User: Which surface of the antibiotic biosynthesis monooxygenase from Hyphomicrobiales does this nanobody cover?

Target: MTARRDGYAVIVTFAVEPAYREAFRHAILGNASASRTLEPGCSVFDVCESEDGSEVFLYEIYDSEAAFREHLATDHFRRFDALVAPWVVDKRVKTYHRLVKD

Starting nanobody: DVQLVESGGGSVQAGGSLRLSCAASGRINSDAHFAWFRQAPGKEREFVVAIRRNVGITSYADSVKGRFTISVDNAKDTVYLQMNSLKPEDTAVYYCAALVWTSGGIRQTRYWGLGTQVTVSS

Structure prediction before any mutation:
């Protein structure tokens, strides 16, 4: 069995300051919506949160690494990033090449 | 590792001005965000102002707009907070914070300074 790379997965986790959890939720859902509707290269942008909302998990799928780099250059991402930075305690980003069966 | 050292705090009468400095050391990349927070006695720590270092995008809490100005000396990795038209309500410990990319750009981590006291008397 052989496999090929098809899609670029981005996993993001945020630890969010307690006082700003509701504001962060609104901001990230807006960014998720904009990414899915305005970026042809973004096919998945799921937003999940921990039980108390202190941690937020993103599952994003892009057509390619280049499509992810274009996401980082968009106005909606740049505004989101600047808005939430004061509320973020920790952020982790991991990237993967999605595998599919030939 | 990042360290932040604040200075410039003190006592001033209402209407006065103070300038806070935050010297950052360690591995600080060009994508860092810097911020000032403050905590008054008996209150939770609150956001005051932030700047994305090389892009220059700033954001201010409504309570300080028009009175406070953030700036960065990128060559010295030093953040400034100019505080004008100070009010007794501005009395707090002021903390510098930085959100910095680490682990080869995989992680953003927030670092805090130890704080500097600002006291505004009426």
């Amino acid at each position: 069995m052989t496999a090929r790379r098809d899609g670029y997965a981005v996993i993001v986790t945020f630890a969010v300051e307690p006082a700003y959890r509701e504001a962060f939720r609104h901001a990230i859902l807006g960014n998720a919506s904009a990414s899915r509707t305005l970026e042809p290269g973004c096919s998945v942008f799921d937003v999940c949160e921990s039980e108390d909302g202190s941690e937020v998990f993103l599952y994003e799928i892009y057509d390619s690494e280049a499509a992810f780099r274009e996401h980082l250059a968009t106005d909606h991402f740049r505004r989101f990033d600047a808005l939430v930075a004061p509320w973020v305690v920790d952020k982790r980003v991991k990237t993967y090449h999605r595998l599919v069966k030939d | 590792d990042v360290q932040l050292v604040e200075s410039g705090g003190g006592s001033v009468q209402a209407g006065g001005s103070l300038r806070l400095s935050c010297a950052a050391s360690g591995r600080i990349n060009s994508d860092a965000h810097f911020a000032w927070f403050r905590q008054a006695p008996g209150k939770e720590r609150e956001f005051v102002v932030a700047i994305r270092r090389n892009v220059g995008i700033t954001s201010y809490a409504d309570s300080v707009k028009g009175r406070f100005t953030i700036s960065v000396d990128n060559a010295k990795d030093t953040v400034y907070l100019q505080m004008n038209s100070l009010k007794p309500e501005d009395t707090a410990v002021y903390y510098c914070a930085a959100l910095v990319w680490t682990s080869g750009g995989i992680r953003q981590t927030r670092y805090w300074g130890l704080g500097t006291q600002v006291t505004v008397s009426s």

Expert: It covers the target's helical stretch from R78 to W87, the following strand from V89 to V93, and a loop bearing E17 and Y20. The nanobody's CDR2 faces the helical part, while CDR3 runs along the strand. Numbering is sequential along each chain, rather than following an antibody scheme. All structures and effects on binding here are computed predictions, not measurements.

User: What does Q108E+R110L do to the nanobody's CDR3?

Expert: Q108 pairs backbones with the target's K91. R110 forms a salt bridge to the target's E17 and hydrogen-bonds to the backbone of P86 and V89. The variant ranks far worse, with no reliable placement on the target. Leucine cannot form that bridge, and glutamate may be unwelcome near the target's D90.

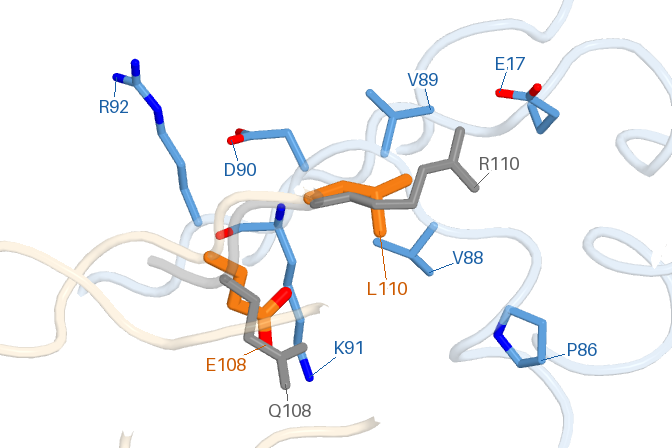
Q108E+R110L overlaid on the earlier pose near target E17, V89 and K91, with old side chains gray, new ones orange and target residues blue. In every panel, a dashed line is a polar contact in that particular model; a bond that most other predictions lack is treated as absent in the text.

User: What about R52N+R107N?

Expert: The binder's R52, in CDR2, forms a salt bridge with the target's D81, and R107, in CDR3, forms one with D90 while lying against R92. The result is a large predicted loss, and the binding position becomes uncertain. Short, neutral asparagines can replace neither bridge, though either edit could be responsible.

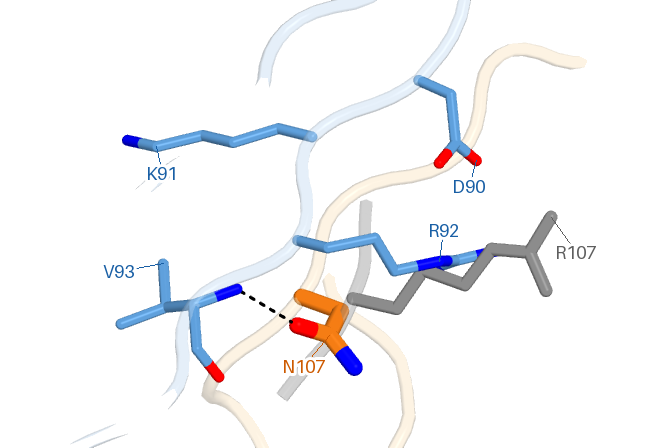
R107N beside target D90 and R92.

User: And R52H+R110K?

Expert: These replace the arginines paired with the target's D81 and E17. This ranks far worse, without a dependable pose. Histidine is short and mostly uncharged, while lysine keeps the charge but lacks arginine's broad hydrogen-bonding head, so both pairings may suffer.

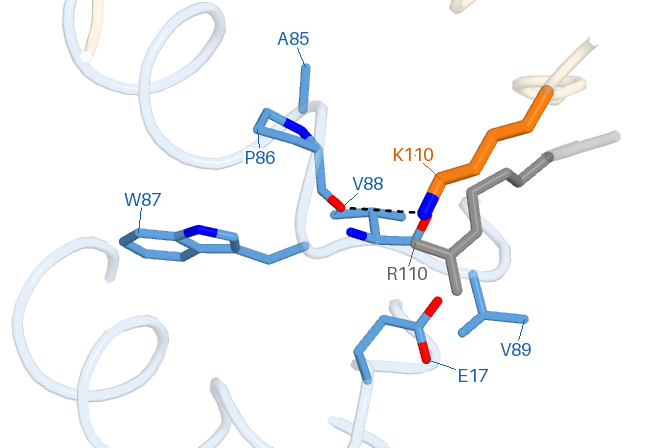
R110K near target E17, P86 and V89.

User: How does R52Y+T109N fare?

Expert: R52 pairs with the target's D81, while T109 in CDR3 only grazes V89 and D90. A large predicted loss follows, and no trustworthy complex emerges. A bulky, neutral ring may suit the space by D81 poorly, but T109N could contribute too.

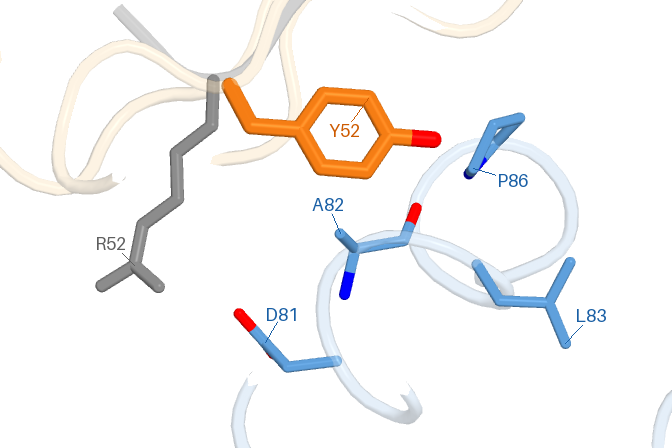
R52Y overlaid on the earlier pose near target D81 and A82.

User: What happens with A50F+R107K?

Expert: The binder's small A50, in CDR2, rests against the target's P86, and R107 bridges to D90. The pair ranks far worse and cannot be placed with confidence. Phenylalanine may crowd the proline, and lysine may not reproduce arginine's reach.

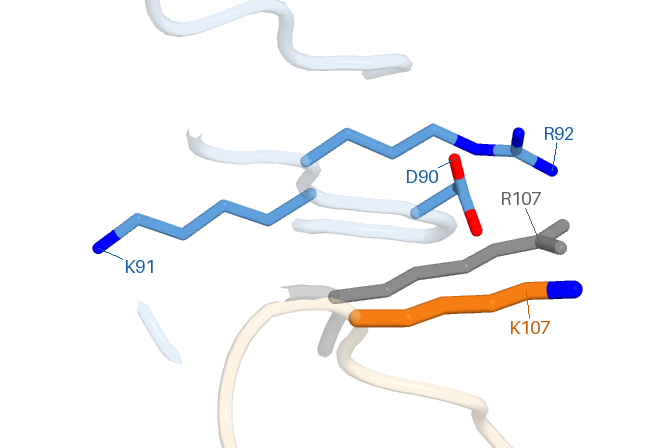
R107K near target D90, K91 and R92.

User: And R52P+I57T, both in CDR2?

Expert: R52 engages the target's D81, and I57 covers A82 on the same helix. The predicted loss is large, leaving the pose unresolved. Proline removes the charge and may distort the loop, while threonine offers A82 less nonpolar surface.

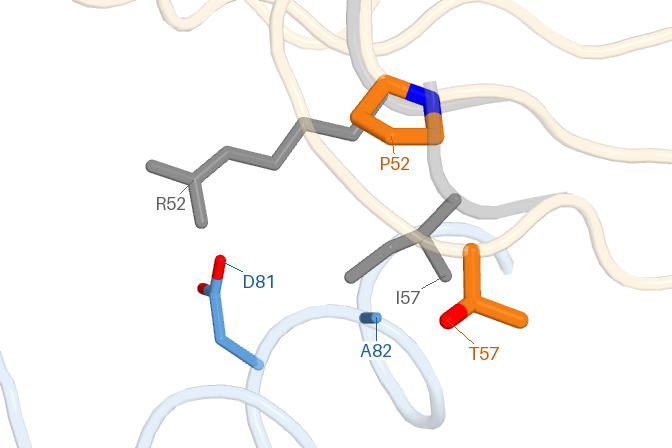
R52P+I57T overlaid on the earlier pose beside target D81 and A82.

User: What does I57L+Q108N do?

Expert: I57 touches the target's A82, and Q108 lies along K91, backbone to backbone. Conservative as the edits are, the variant ranks far worse and has no convincing pose. Altered branching or a shorter side chain might spoil the fit, but the contacts offer no clear explanation.

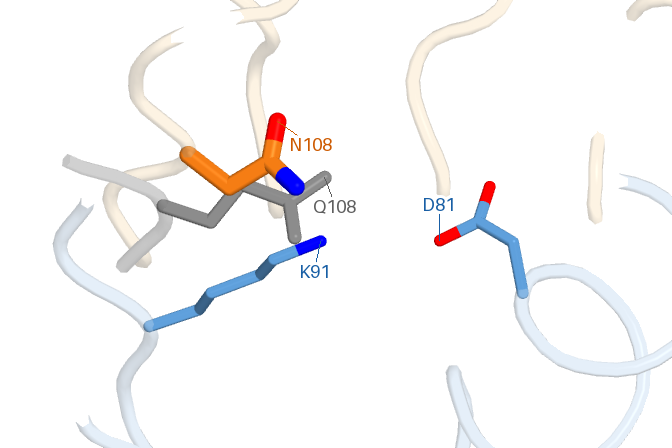
Q108N with target K91 and D81.

User: How about V55L+T102D?

Expert: Neither V55 in CDR2 nor T102 in CDR3 touches the target consistently. This is a predicted gain, and the variant becomes the running best. L55 now reaches the target's R78, and the binder's H33 adds close contact with D81, while D102 has no regular partner. The longer leucine plausibly covers the nonpolar stem of R78, though its effect is not isolated.

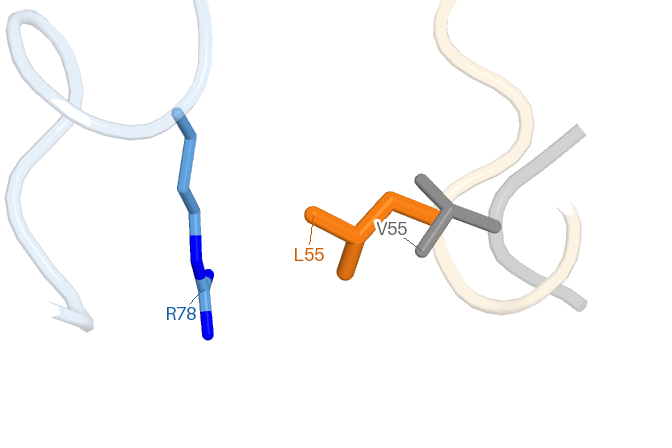
V55L beside target R78.

User: With those carried forward, what does R52W+R110K do?

Expert: The original arginines still pair with the target's D81 and E17. Against the running best, this ranks far worse, and the placement is unreliable. Tryptophan brings bulk without charge, and lysine may again fail to match the hydrogen bonding of R110.

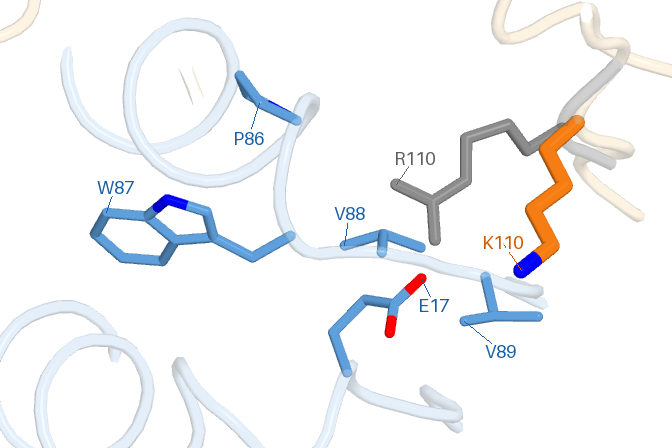
R110K overlaid on the earlier pose near target E17, P86 and V89.

User: And R107K+R110S?

Expert: These CDR3 arginines bridge to the target's D90 and E17, respectively. Replacing them brings a large predicted loss, with no settled pose. Serine is probably too short to link E17 with the P86 backbone, and lysine may hold D90 less well.

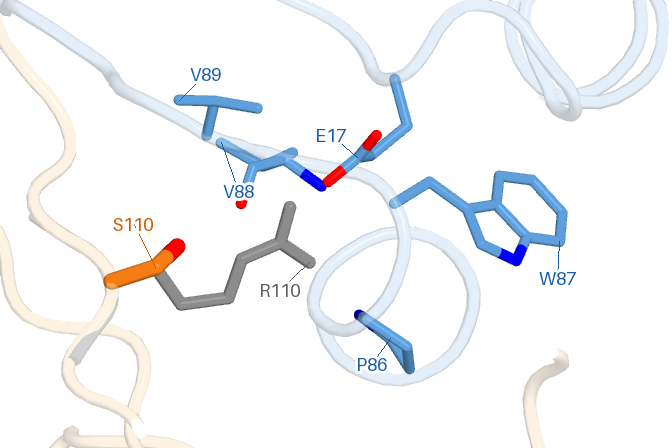
R110S overlaid on the earlier pose near target E17, P86 and V89.

User: What comes of R52K+I106T?

Expert: R52 bridges to the target's D81, and I106 in CDR3 pairs backbones with V93. The variant ranks better and takes over as the running best. K52 keeps the salt bridge and T106 keeps the backbone bond. Lysine evidently can serve here, and threonine's branched shape suits a strand, but the unchanged contacts do not explain the gain.

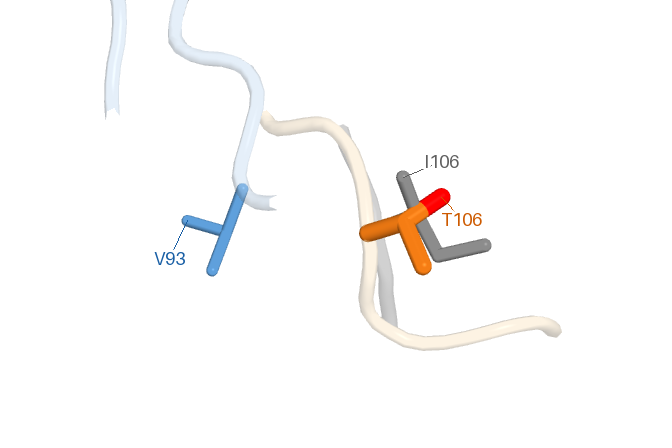
I106T beside target V93.

User: On that design, what about L99S+R110K?

Expert: L99 in CDR3 sits against the target's A85 and V88, while R110 links E17, P86 and V89. The outcome is a large predicted loss, with the binding position in doubt. Serine likely leaves a nonpolar patch uncovered, although R110K also appears in earlier losses and could be enough by itself.

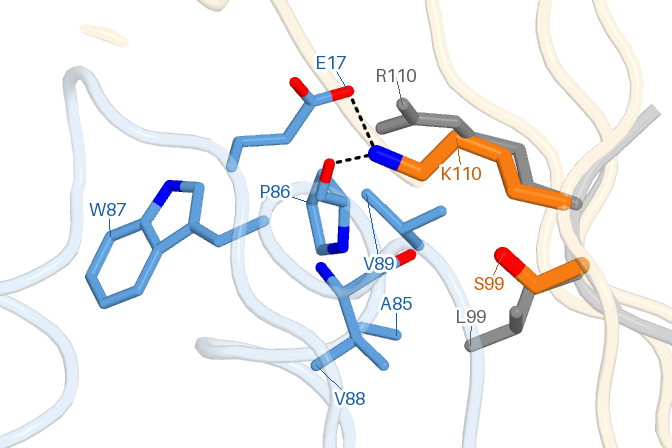
L99S+R110K near target E17, A85, V88 and V89.

User: How does A50V+R107K compare?

Expert: A50 touches the target's P86, and R107 pairs with D90 beside the positive R92. It ranks far worse. V50 still touches P86, but K107 loses D90 and stays close to R92. Keeping the repulsion without the compensating salt bridge is a likely cause, though valine's extra bulk may matter too.

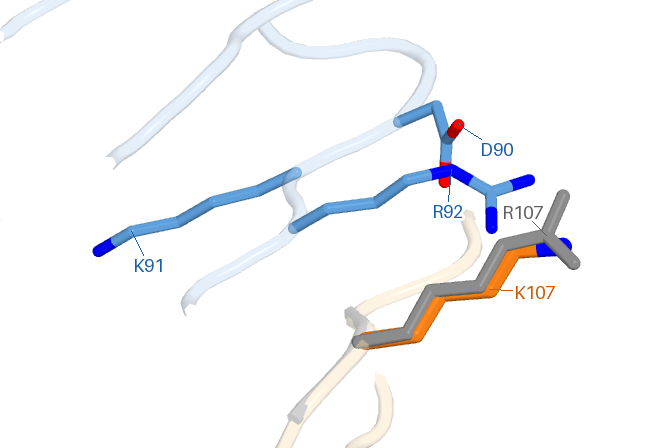
R107K beside target D90 and R92.

User: And I57E+T106N?

Expert: I57 covers the target's A82, and T106 bonds to the backbone of V93. This gives a predicted loss. N106 keeps that bond, but E57 only skims R78 and A82, and the binder's L55 loses R78. R110 gains backbone bonds to the target's A85 and V88 while fitting less closely against E17. A charged group probably suits the nonpolar spot at A82 poorly.

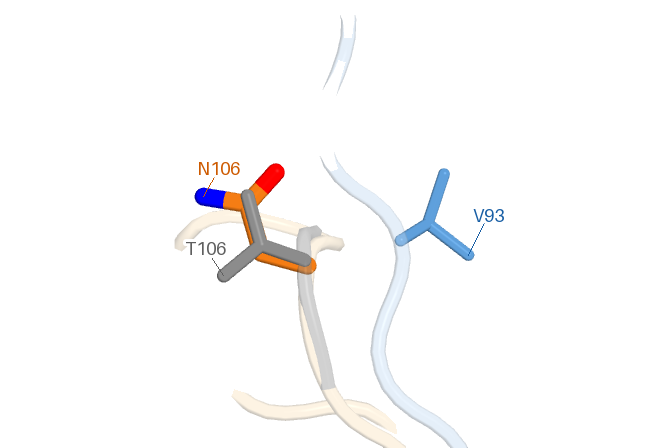
T106N beside target V93.

User: What does S59G+R110G do?

Expert: S59 in CDR2 just brushes the target's A82, whereas R110 ties E17 to the start of the strand. The variant ranks far worse, and no credible pose results. Glycine removes all of R110's side-chain bonding, the likelier cause, and both glycines may loosen the backbone.

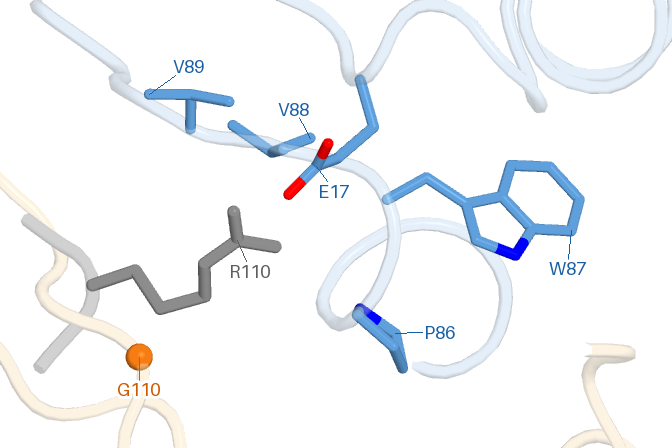
R110G near target E17, P86 and V89.

User: What about Q108M+T109R?

Expert: Q108 lies along the target's K91, and T109 lightly touches V89 and D90. The ranking is essentially unchanged, so the running best stays. M108 retains the backbone bond and contact with K91, R109 remains peripheral, and the binder's W101 loses K91. Methionine's length may let it stand in for glutamine, since the hydrogen bond needs only the backbone.

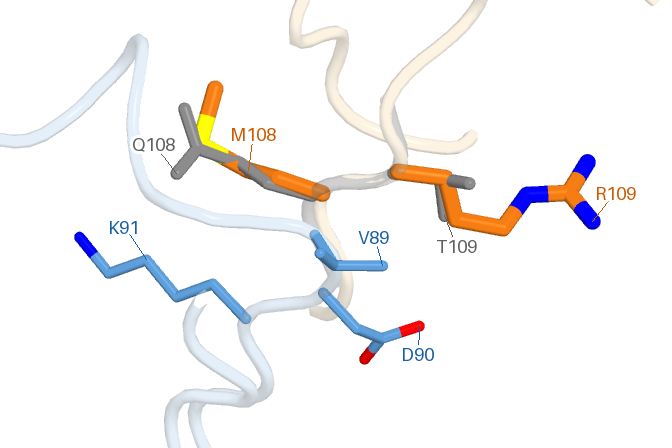
Q108M+T109R beside target V89, D90 and K91.

User: And R53A+T109R?

Expert: R53 in CDR2 has no lasting target contact, and T109 only grazes the target's V89 and D90. A predicted gain makes this the running best. A53 finds no partner, R109 still only grazes the strand, and the binder's K52 loses its bridge to D81. The contacts do not account for the gain, and neither edit is tested alone.

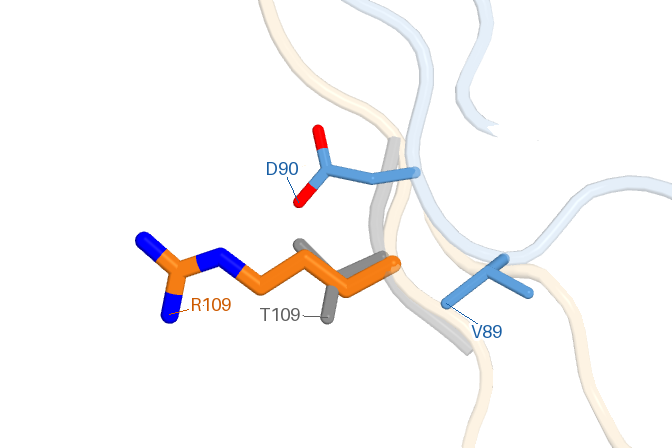
T109R beside target V89 and D90.

User: Which design is best overall?

Expert: That one, carrying R52K+R53A+V55L+T102D+I106T+T109R. It ranks far better than the start, and its predicted interface is confident.

Final nanobody: DVQLVESGGGSVQAGGSLRLSCAASGRINSDAHFAWFRQAPGKEREFVVAIKANLGITSYADSVKGRFTISVDNAKDTVYLQMNSLKPEDTAVYYCAALVWDSGGTRQRRYWGLGTQVTVSS

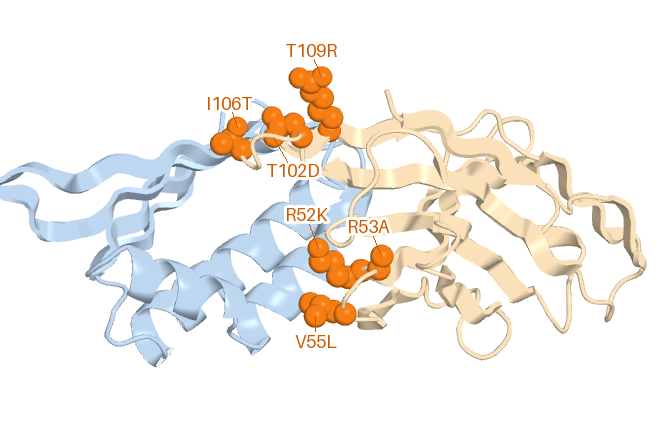
The whole final complex, with the target pale blue, the binder pale orange and side chains that differ from the start as orange spheres.

User: What does this target want from a binder?

Expert: The predictions favor a CDR3 that pairs backbones with the target's V89, K91 and V93 through binder positions 110, 108 and 106. They favor arginine at 107 and 110, facing the target's D90 and E17. Every variant replacing either shows a large predicted loss, even with lysine, though each includes a second edit. Threonine fits at 106, glutamine or methionine at 108, and arginine at 109.

The rest of the modelled interface is largely nonpolar. The binder's A35, F37, F47 and A50 surround the target's P86, with both phenylalanines also meeting Y20. L99 covers the target's A85 and V88, W101 covers K91 and V93, and L55 and I57 cover R78 and A82, while H33 hydrogen-bonds to D81. At binder position 52, only arginine and lysine appear in well-ranked designs, although the final one lacks the salt bridge.

With the caution that edits come in pairs, the predictions favor keeping isoleucine at 57 and avoiding bulk at 50, uncharged residues at 52, a small polar residue at 99, and any replacement of R107 or R110.